The starting design is a 75-residue minibinder that lies against its target, an arginine repressor from Lachnospiraceae, mainly through its second helix. All structures and outcomes here are computational predictions, and none comes from an assay.

Target sequence (possibly one domain of the protein): MSEEKITLRKNPSRKECEKVIKKILMTEVLERGTNEHFKSASDFMSYFQSLYPASDSLTKQVQRAVKSLGMPKDDRGYFIINKTEEQLGQDKEIAFLMTKSHCELVPFENYETLFLKADGKYKDYLFQLLSESDTFADKVITMINSSNGIILFTNNKHQLEILINSLINR

Starting binder: SDLSPEDIQDLKLMREYRRKLPRLARQIAAQKAKIDAAGGGAPESDQQRYRKLKIIYMLVSELLQKAEARFAARQ

Here is the predicted structure of the unmutated complex.
Amino acid sequence: MSEEKITLRKNPSRKECEKVIKKILMTEVLERGTNEHFKSASDFMSYFQSLYPASDSLTKQVQRAVKSLGMPKDDRGYFIINKTEEQLGQDKEIAFLMTKSHCELVPFENYETLFLKADGKYKDYLFQLLSESDTFADKVITMINSSNGIILFTNNKHQLEILINSLINR
Amino acid sequence: SDLSPEDIQDLKLMREYRRKLPRLARQIAAQKAKIDAAGGGAPESDQQRYRKLKIIYMLVSELLQKAEARFAARQ
């Protein structure tokens, strides 16, 4: 008959280590958008050593948990969480096209809008002409071609109203 | 009526974690103050340490809550 030795703190199970690793990575991803810190089991050890007494058995358990999780790595060797290989492939293609298109994230709050109601028969051609217009280029940030008209986004609604009314009322 | 080995272990864990949390909170506040003093110019390593301390605080708090729950459930 053997009795379990009582210690101040027991080493965590492999599954407990897996949960902690996921929490660490998810927190990094939520705050940074991606993991740019954790590449190997050793990168987690300072967190575990703050929770549990240091030991070779703790280190081996964390290593086993990382292996068991089987997380894919990005091109720089950082662990990826909550993405399948298919999602990674899709993200790479999107990132390539964003780079090729010179994408820039622009804040859209506080832009003013006007709705230019237009007959559907000529609306698409009108939209093309507005999008190519030098006169409108410095007054319209962007526009959307909708079913019954054209939505215009602007920093200066008053000036755009004056321009449009001048053309309608000619 | 007597405390089990599991009860004694959980009481020791609760005492350790309750002591550790205020120390972590002071470290977090000090690191935040260091980053704020840099006015947006704090190196990435300082910001990483701040995130690390917050994560450790969260994990210790969770372990404390688990030990408290196990202890309460056996009473």
């Amino acid at each position: 008959m053997s009795e379990e030795k009582i210690t101040l703190r027991k080493n965590p199970s492999r599954k407990e280590c897996e949960k902690v690793i996921k929490k660490i990575l998810m927190t990094e991803v939520l705050e940074r958008g991606t993991n740019e810190h954790f590449k190997s089991a050793s990168d987690f050890m300072s967190y575990f050593q703050s929770l549990y007494p240091a030991s070779d058995s703790l280190t081996k358990q964390v290593q086993r948990a990382v292996k068991s999780l089987g997380m894919p790595k990005d091109d720089r060797g950082y662990f990826i969480i909550n993405k399948t290989e298919e999602q990674l492939g899709q993200d790479k293609e999107i990132a390539f096209l964003m780079t090729k298109s010179h994408c820039e994230l622009v804040p859209f709050e506080n832009y003013e809008t006007l709705f230019l109601k237009a007959d559907g028969k000529y609306k698409d051609y009108l939209f093309q002409l507005l999008s190519e217009s030098d006169t409108f280029a410095d007054k319209v940030i962007t526009m959307i071609n909708s079913s019954n008209g054209i939505i215009l986004f602007t920093n200066n609604k008053h000036q755009l109203e004056i321009l449009i009314n001048s053309l309608i009322n000619r | 009526s007597d405390l089990s080995p599991e009860d004694i272990q959980d009481l020791k864990l609760m005492r350790e974690y309750r002591r550790k949390l205020p120390r972590l909170a002071r470290q977090i506040a000090a690191q935040k103050a260091k980053i704020d003093a840099a006015g947006g110019g704090a190196p990435e390593s300082d910001q990483q340490r701040y995130r690390k301390l917050k994560i450790i605080y969260m994990l210790v708090s969770e372990l404390l809550q688990k030990a408290e729950a196990r202890f309460a459930a056996r009473q």

On helix 2, the binder's Ile55, Ile56, Leu59 and Leu63 cover a largely hydrophobic target surface that includes Val20, Ile24, Thr27, Tyr47 and Leu51. Around them, binder Glu44, Arg51 and Glu62 form salt bridges with target Arg32, Glu28 and Lys23, respectively. Helix 1 reaches target Leu8, Arg9 and the backbone of Ser50. Each variant is made from and compared with the current lead, meaning the best design so far.

The first variant changes binder Gly41 to Lys, at a loop position with no stable target contact. The modelled interface is essentially unchanged, and the starting design stays. The lysine finds no lasting partner either.

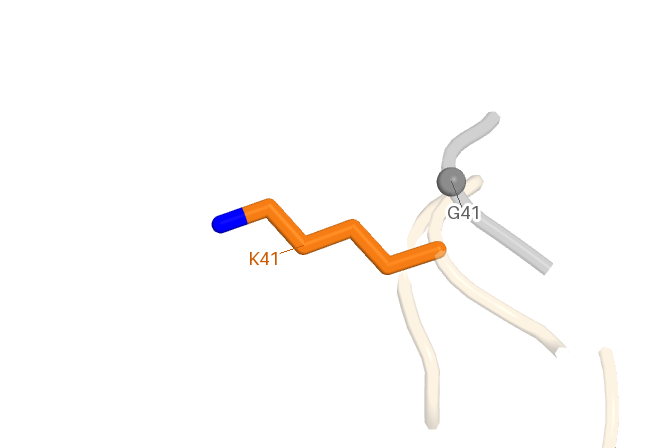
Gly41 to Lys, with the old residue in gray and the new in orange; target residues, blue in the close-ups, are too distant to be drawn here. Throughout, dashed lines are the polar contacts of just the one model drawn; the text follows the consensus of the predictions, so the two can differ.

Next come three binder mutations: Gln9 to Asn, Leu13 to Ile and Arg51 to Val. Gln9 grazes the target around Leu8, and Leu13 rests on target Arg9. Arg51 pairs with target Glu28 while lying against Glu31 and the like-charged Arg32. The modelled interface improves, and all three enter the current lead. Val51 still touches target Glu31 and Arg32, binder Met58 gains contact with target Lys23, and Asn9 and Ile13 make only glancing contacts. Relief of charge repulsion may outweigh the lost salt bridge, though no mutation is isolated here.

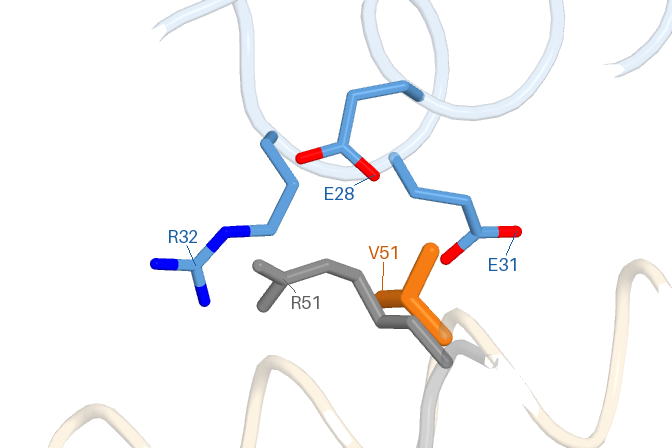
Arg51 to Val, with target Glu28, Glu31 and Arg32.

Ile55 to Ser and Leu63 to Pro replace two hydrophobic binder residues, the first seated on target Ile24, Thr27 and Tyr47, the second on target Leu51. The pair is computed to be strongly unfavorable and is dropped. The binder shifts, Ser55 loses target Ile24, and Pro63 holds no stable contact. Serine probably underfills the hydrophobic site, while proline, lacking a backbone NH, may disturb the helix.

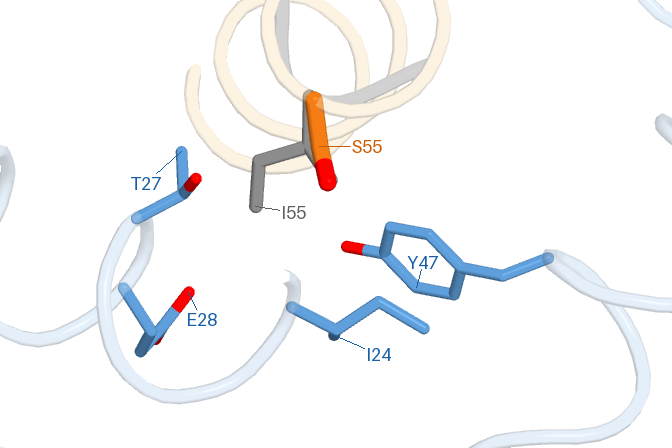
Ile55 to Ser, with target Ile24, Thr27, Glu28 and Tyr47.

Another variant combines Ile13 to Arg with Leu63 to Asp. Binder Ile13 only brushes target Arg9, and Leu63 sits on target Leu51. Here the modelled interface improves, giving a new current lead. Asp63 keeps the Leu51 contact and forms a salt bridge with target Arg9, which also gains a hydrogen bond from binder Tyr17. Arg13 lies against that same arginine despite their matching charges. The aspartate plausibly makes this arrangement tolerable, but the gain belongs to the pair.

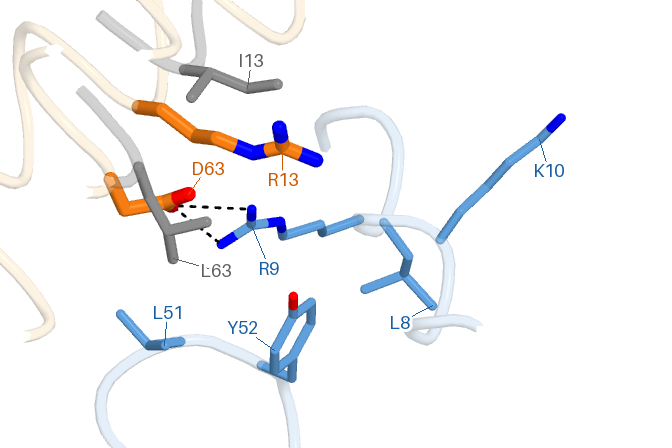
Leu63 to Asp and Ile13 to Arg, with target Leu8, Arg9, Lys10, Leu51 and Tyr52.

Val51 to Phe enlarges the binder side chain resting on target Glu31 and Arg32. The modelled interface deteriorates sharply, so valine stays. Phe51 touches the same two residues, but the binder moves, and its Arg13 and Tyr17 lose their contacts with target Arg9. The ring seems too bulky to fit without displacing other parts of the interface.

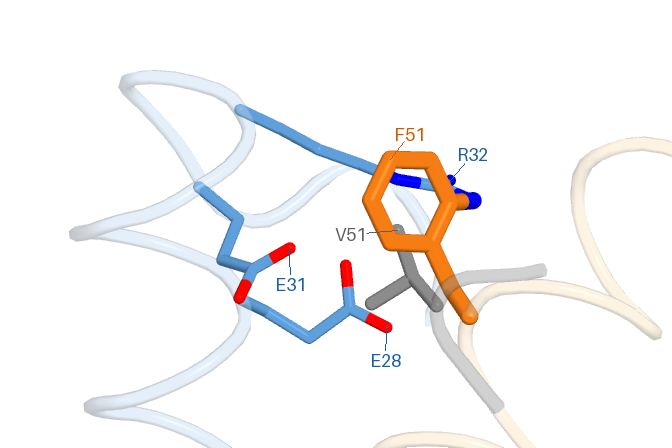
Val51 to Phe, with target Glu28, Glu31 and Arg32.

Glu44 to Gln is tried with Ile56 to Asn. In the current lead, Glu44 forms a salt bridge with target Arg32, and Ile56 leans on target Tyr47. This combination is computed to be highly unfavorable and is set aside. Gln44 hardly reaches Arg32. Asn56 keeps the tyrosine contact and hydrogen-bonds to target Ser50, while binder Lys52 loses its bond to target Ser46. The cost could come from the missing charge pair, from a polar amide beside the hydrophobic patch, or from both.

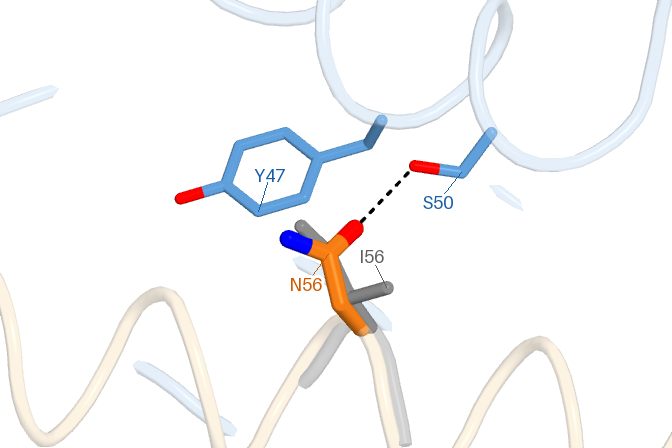
Ile56 to Asn, with target Tyr47 and Ser50.

On the binder's first helix, Lys12 to Gln alters a residue that has no persistent target contact in the current lead. The modelled interface holds about level, and the mutation is not adopted. Gln12 merely skims target Lys5 through Leu8, suggesting a peripheral position.

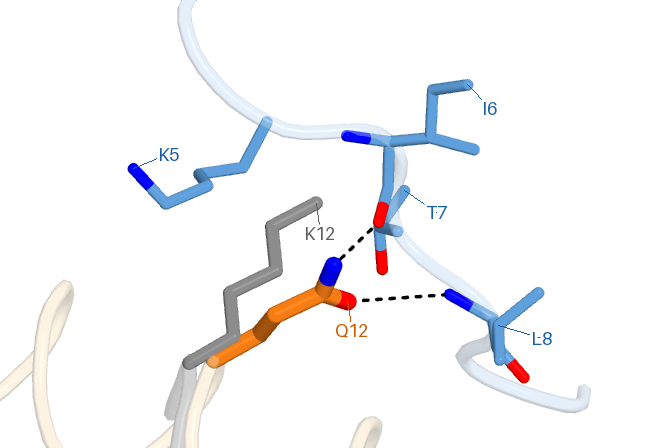
Lys12 to Gln, with target Lys5, Ile6, Thr7 and Leu8.

The next variant carries Arg13 to Leu, Val51 to Arg and Asp63 to Ala. Binder Arg13 and Asp63 both engage target Arg9, Asp63 also touches target Leu51, and Val51 meets target Glu31 and Arg32. The set is computed to be unfavorable, and the current lead stands. Leu13 still touches Arg9, but that residue's salt bridge and its hydrogen bond with binder Tyr17 disappear. Arg51 regains target Glu28, along with the like-charge approach to Arg32. Undoing the earlier charge changes probably explains the decline.

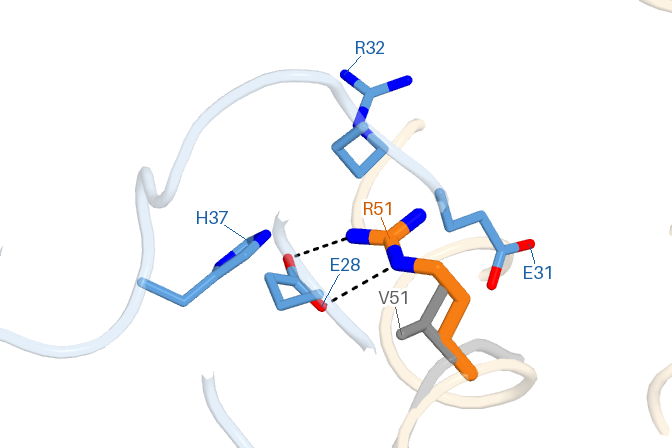
Val51 to Arg, with target Glu28, Glu31, Arg32 and His37.

Gln47 to Trp and Met58 to Tyr put aromatic rings at binder positions that touch target Arg32 and Lys23, respectively. The modelled interface deteriorates markedly, and neither is kept. Trp47 has no stable partner, Tyr58 lies on target Thr27 instead of Lys23, and binder Asp63 slips off target Leu51. The rings may fit poorly where flexible side chains served, though their effects cannot be separated.

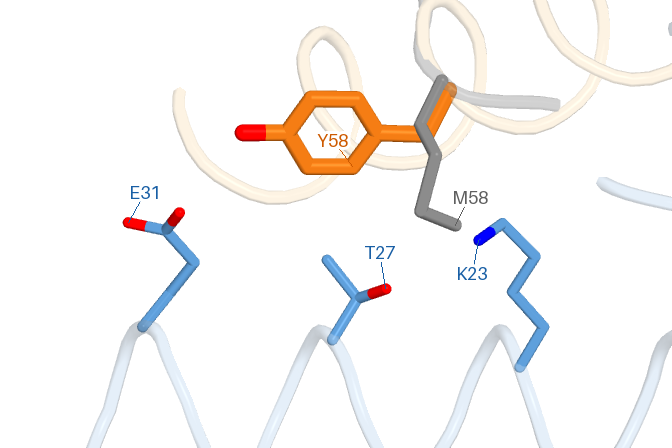
Met58 to Tyr, with target Lys23, Thr27 and Glu31.

Three binder charges are removed by Lys54 to Gln, Glu62 to Ile and Lys66 to Gln. Lys54 forms a salt bridge with target Glu31, and Glu62 forms one with target Lys23, which also has binder Lys66 nearby. The variant is computed to be very unfavorable and is discarded. Gln54 scarcely meets Glu31, Ile62 touches Lys23 without pairing with its charge, and Gln66 makes no lasting contact. Losing the salt bridges likely outweighs any relief of lysine repulsion.

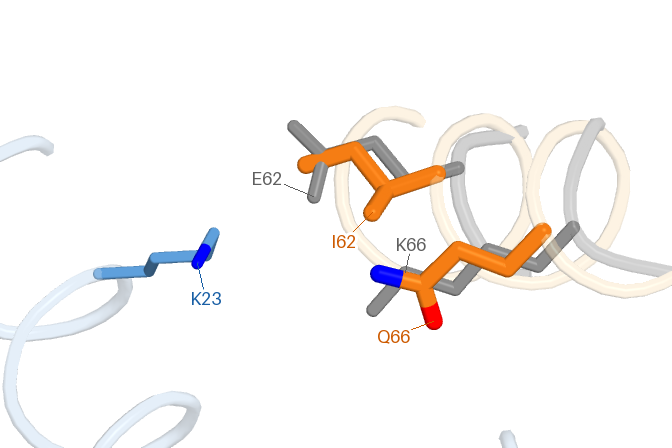
Glu62 to Ile and Lys66 to Gln, with target Lys23.

Gln48 to Phe changes a binder residue that only grazes target Arg32. The modelled interface improves, and this becomes the current lead. Phe48 settles against target Glu28, His37 and Phe38, while binder Gln47 gains a hydrogen bond to target Arg32. As a lone mutation it earns the credit, probably because its ring covers a partly aromatic surface that glutamine left unused.

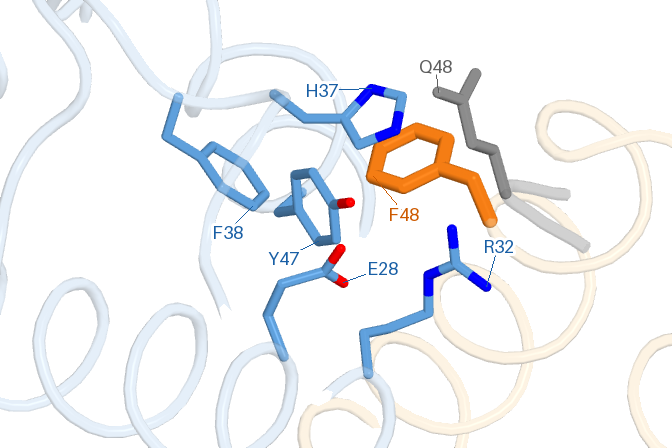
Gln48 to Phe, with target Glu28, Arg32, His37, Phe38 and Tyr47.

Glu44 to Asp and Ile55 to Leu follow. Binder Glu44 now pairs with target Arg32 and also touches and hydrogen-bonds to His37, while Ile55 sits on target Ile24, Thr27 and Tyr47. Conservative as they are, the mutations are computed to be strongly unfavorable together and are rejected. Asp44 keeps the salt bridge but loses His37, and Leu55 keeps the same neighbors as isoleucine. Binder Gln47 and Lys54 lose their polar links to target Arg32 and Glu31. Shorter reach at 44 or different branching at 55 may unsettle the surrounding contacts.

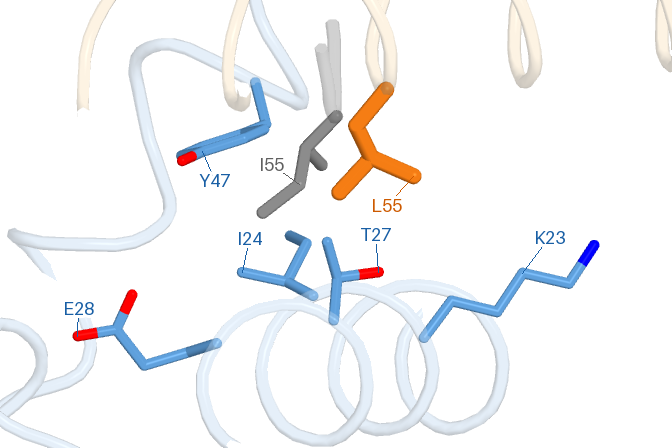
Ile55 to Leu, with target Lys23, Ile24, Thr27, Glu28 and Tyr47.

Phe48 to Asn is paired with Val60 to Met. Binder Phe48 covers target Glu28, His37 and Phe38, whereas Val60 lightly touches target Ser50 and Leu51. The modelled interface deteriorates, leaving the current lead in place. Asn48 trades the ring's contacts for a hydrogen bond to target Arg32. Met60 presses on target Ser50, whose backbone loses its bond to binder Lys20. Removing the ring is a likely cost, and methionine may add another.

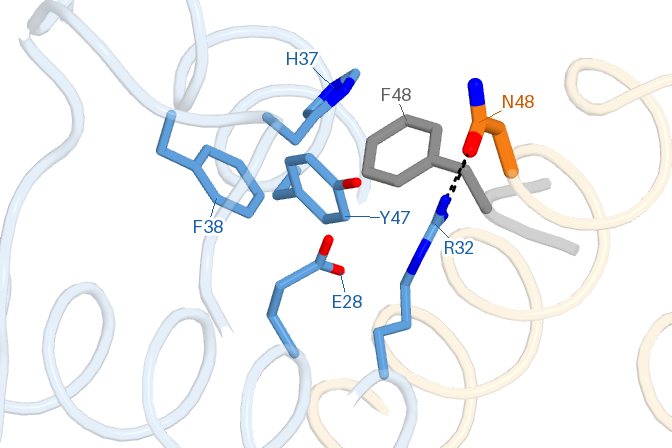
Phe48 to Asn, with target Glu28, Arg32, His37, Phe38 and Tyr47.

Arg13 to Glu, Lys52 to Trp and Ile56 to Tyr arrive together. Binder Arg13 lies against target Arg9, Lys52 hydrogen-bonds to target Ser46 and touches Tyr47, and Ile56 now just brushes target Tyr47 and Ser50. The result is computed to be severely unfavorable and is not carried forward. The binder cannot be placed reliably, so there are no new contacts to explain it. Crowding by two large rings near target Tyr47 is only a guess.

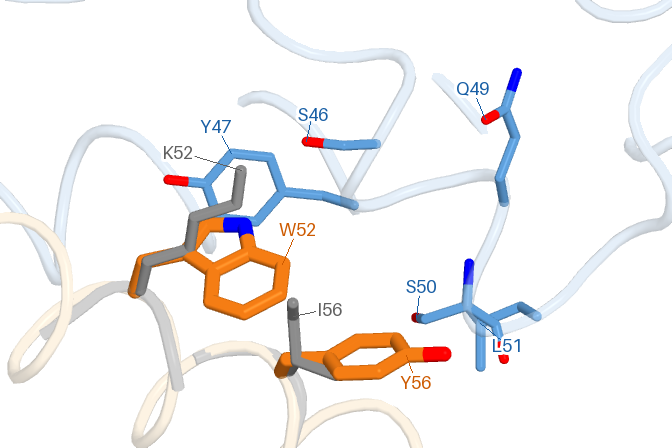
Lys52 to Trp and Ile56 to Tyr, overlaid on the current lead's pose, with target Ser46, Tyr47, Gln49, Ser50 and Leu51.

Gln47 to Tyr replaces the binder amide that hydrogen-bonds to target Arg32. There is little change in the modelled interface, and glutamine is retained. The new tyrosine lies against Arg32, so contact between ring and arginine may roughly repay the lost bond.

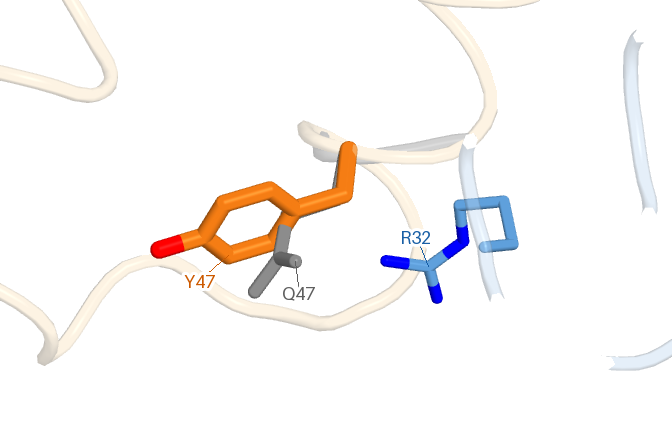
Binder Gln47 to Tyr, with target Arg32.

In another variant, Asn9 to Val accompanies Val51 to Lys. Binder Asn9 skims target Ile6 and Leu8, and Val51 rests on target Glu31 and Arg32. The modelled interface deteriorates steeply, and both mutations are dropped. Val9 remains marginal. Lys51 forms a salt bridge with Glu31 but brings positive charge close to Arg32, which loses its hydrogen bond to binder Gln47. Together with the arginine and phenylalanine results, this suggests that position 51 suits a compact, uncharged side chain.

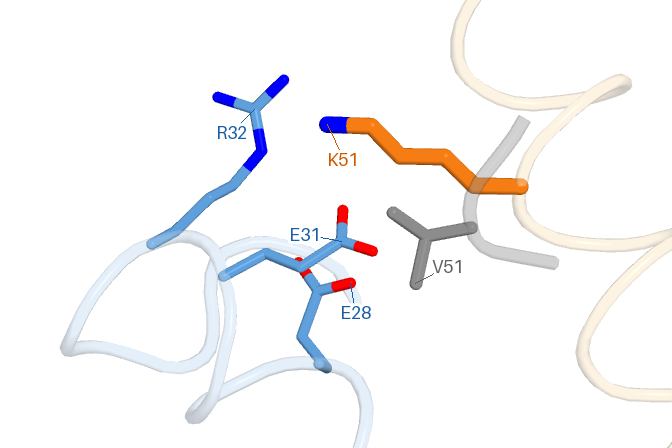
Val51 to Lys, with target Glu28, Glu31 and Arg32.

Gln47 to Asp puts an acid in place of the binder glutamine that hydrogen-bonds to target Arg32. It is computed to be unfavorable, so the current lead is unchanged. Asp47 makes only slight contact with Arg32, which now bonds to the backbone of binder Ser45 and Asp46 and loses its salt bridge with binder Glu44. Aspartate may be too short to stand in for glutamine, rearranging the network without adding a charge pair.

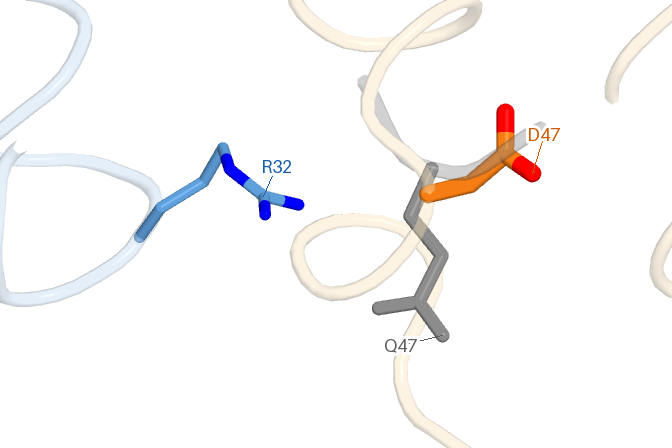
Binder Gln47 to Asp, with target Arg32.

The best design overall is the lead established by Gln48 to Phe. Relative to the start it carries Gln9 to Asn, Leu13 to Arg, Gln48 to Phe, Arg51 to Val and Leu63 to Asp. Its interface is confidently modelled and computed to be far more favorable than the original.

Final binder: SDLSPEDINDLKRMREYRRKLPRLARQIAAQKAKIDAAGGGAPESDQFRYVKLKIIYMLVSEDLQKAEARFAARQ

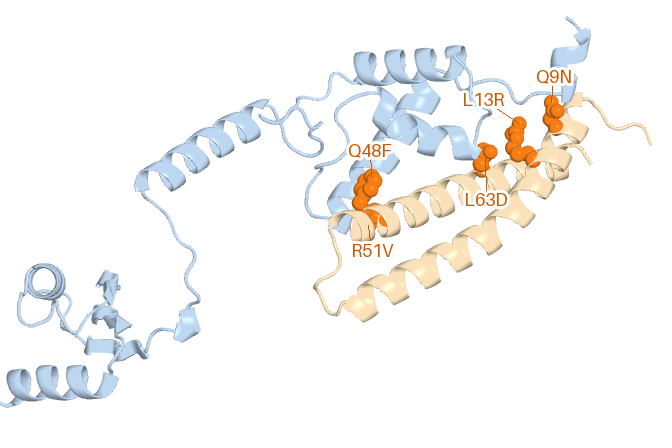
The final complex, with the target in pale blue, the binder in pale orange and the side chains that differ from the start as orange spheres.

For this target, the predictions favor a helix with a hydrophobic center: binder Ile55 on target Ile24, Thr27 and Tyr47, and binder Leu59 on target Val20 and Leu51. They also favor an aromatic ring at binder position 48, against target His37 and Phe38, and a small nonpolar residue at 51. Around that center, they prefer complementary charges, with binder Glu44, Lys54, Glu62 and Asp63 facing target Arg32, Glu31, Lys23 and Arg9, respectively. Binder Arg13 accompanies Asp63, and binder Tyr17, Lys20, Gln47 and Lys52 supply hydrogen bonds. Binder positions 12 and 41 appear to matter little.

The predictions disfavor bulk or positive charge at binder position 51 and aspartate at 47. On the less direct evidence of combined mutations, they also argue against reshaping Ile55, shortening Glu44, removing the outer salt bridges, placing proline in helix 2, or adding large rings at 52, 56 and 58.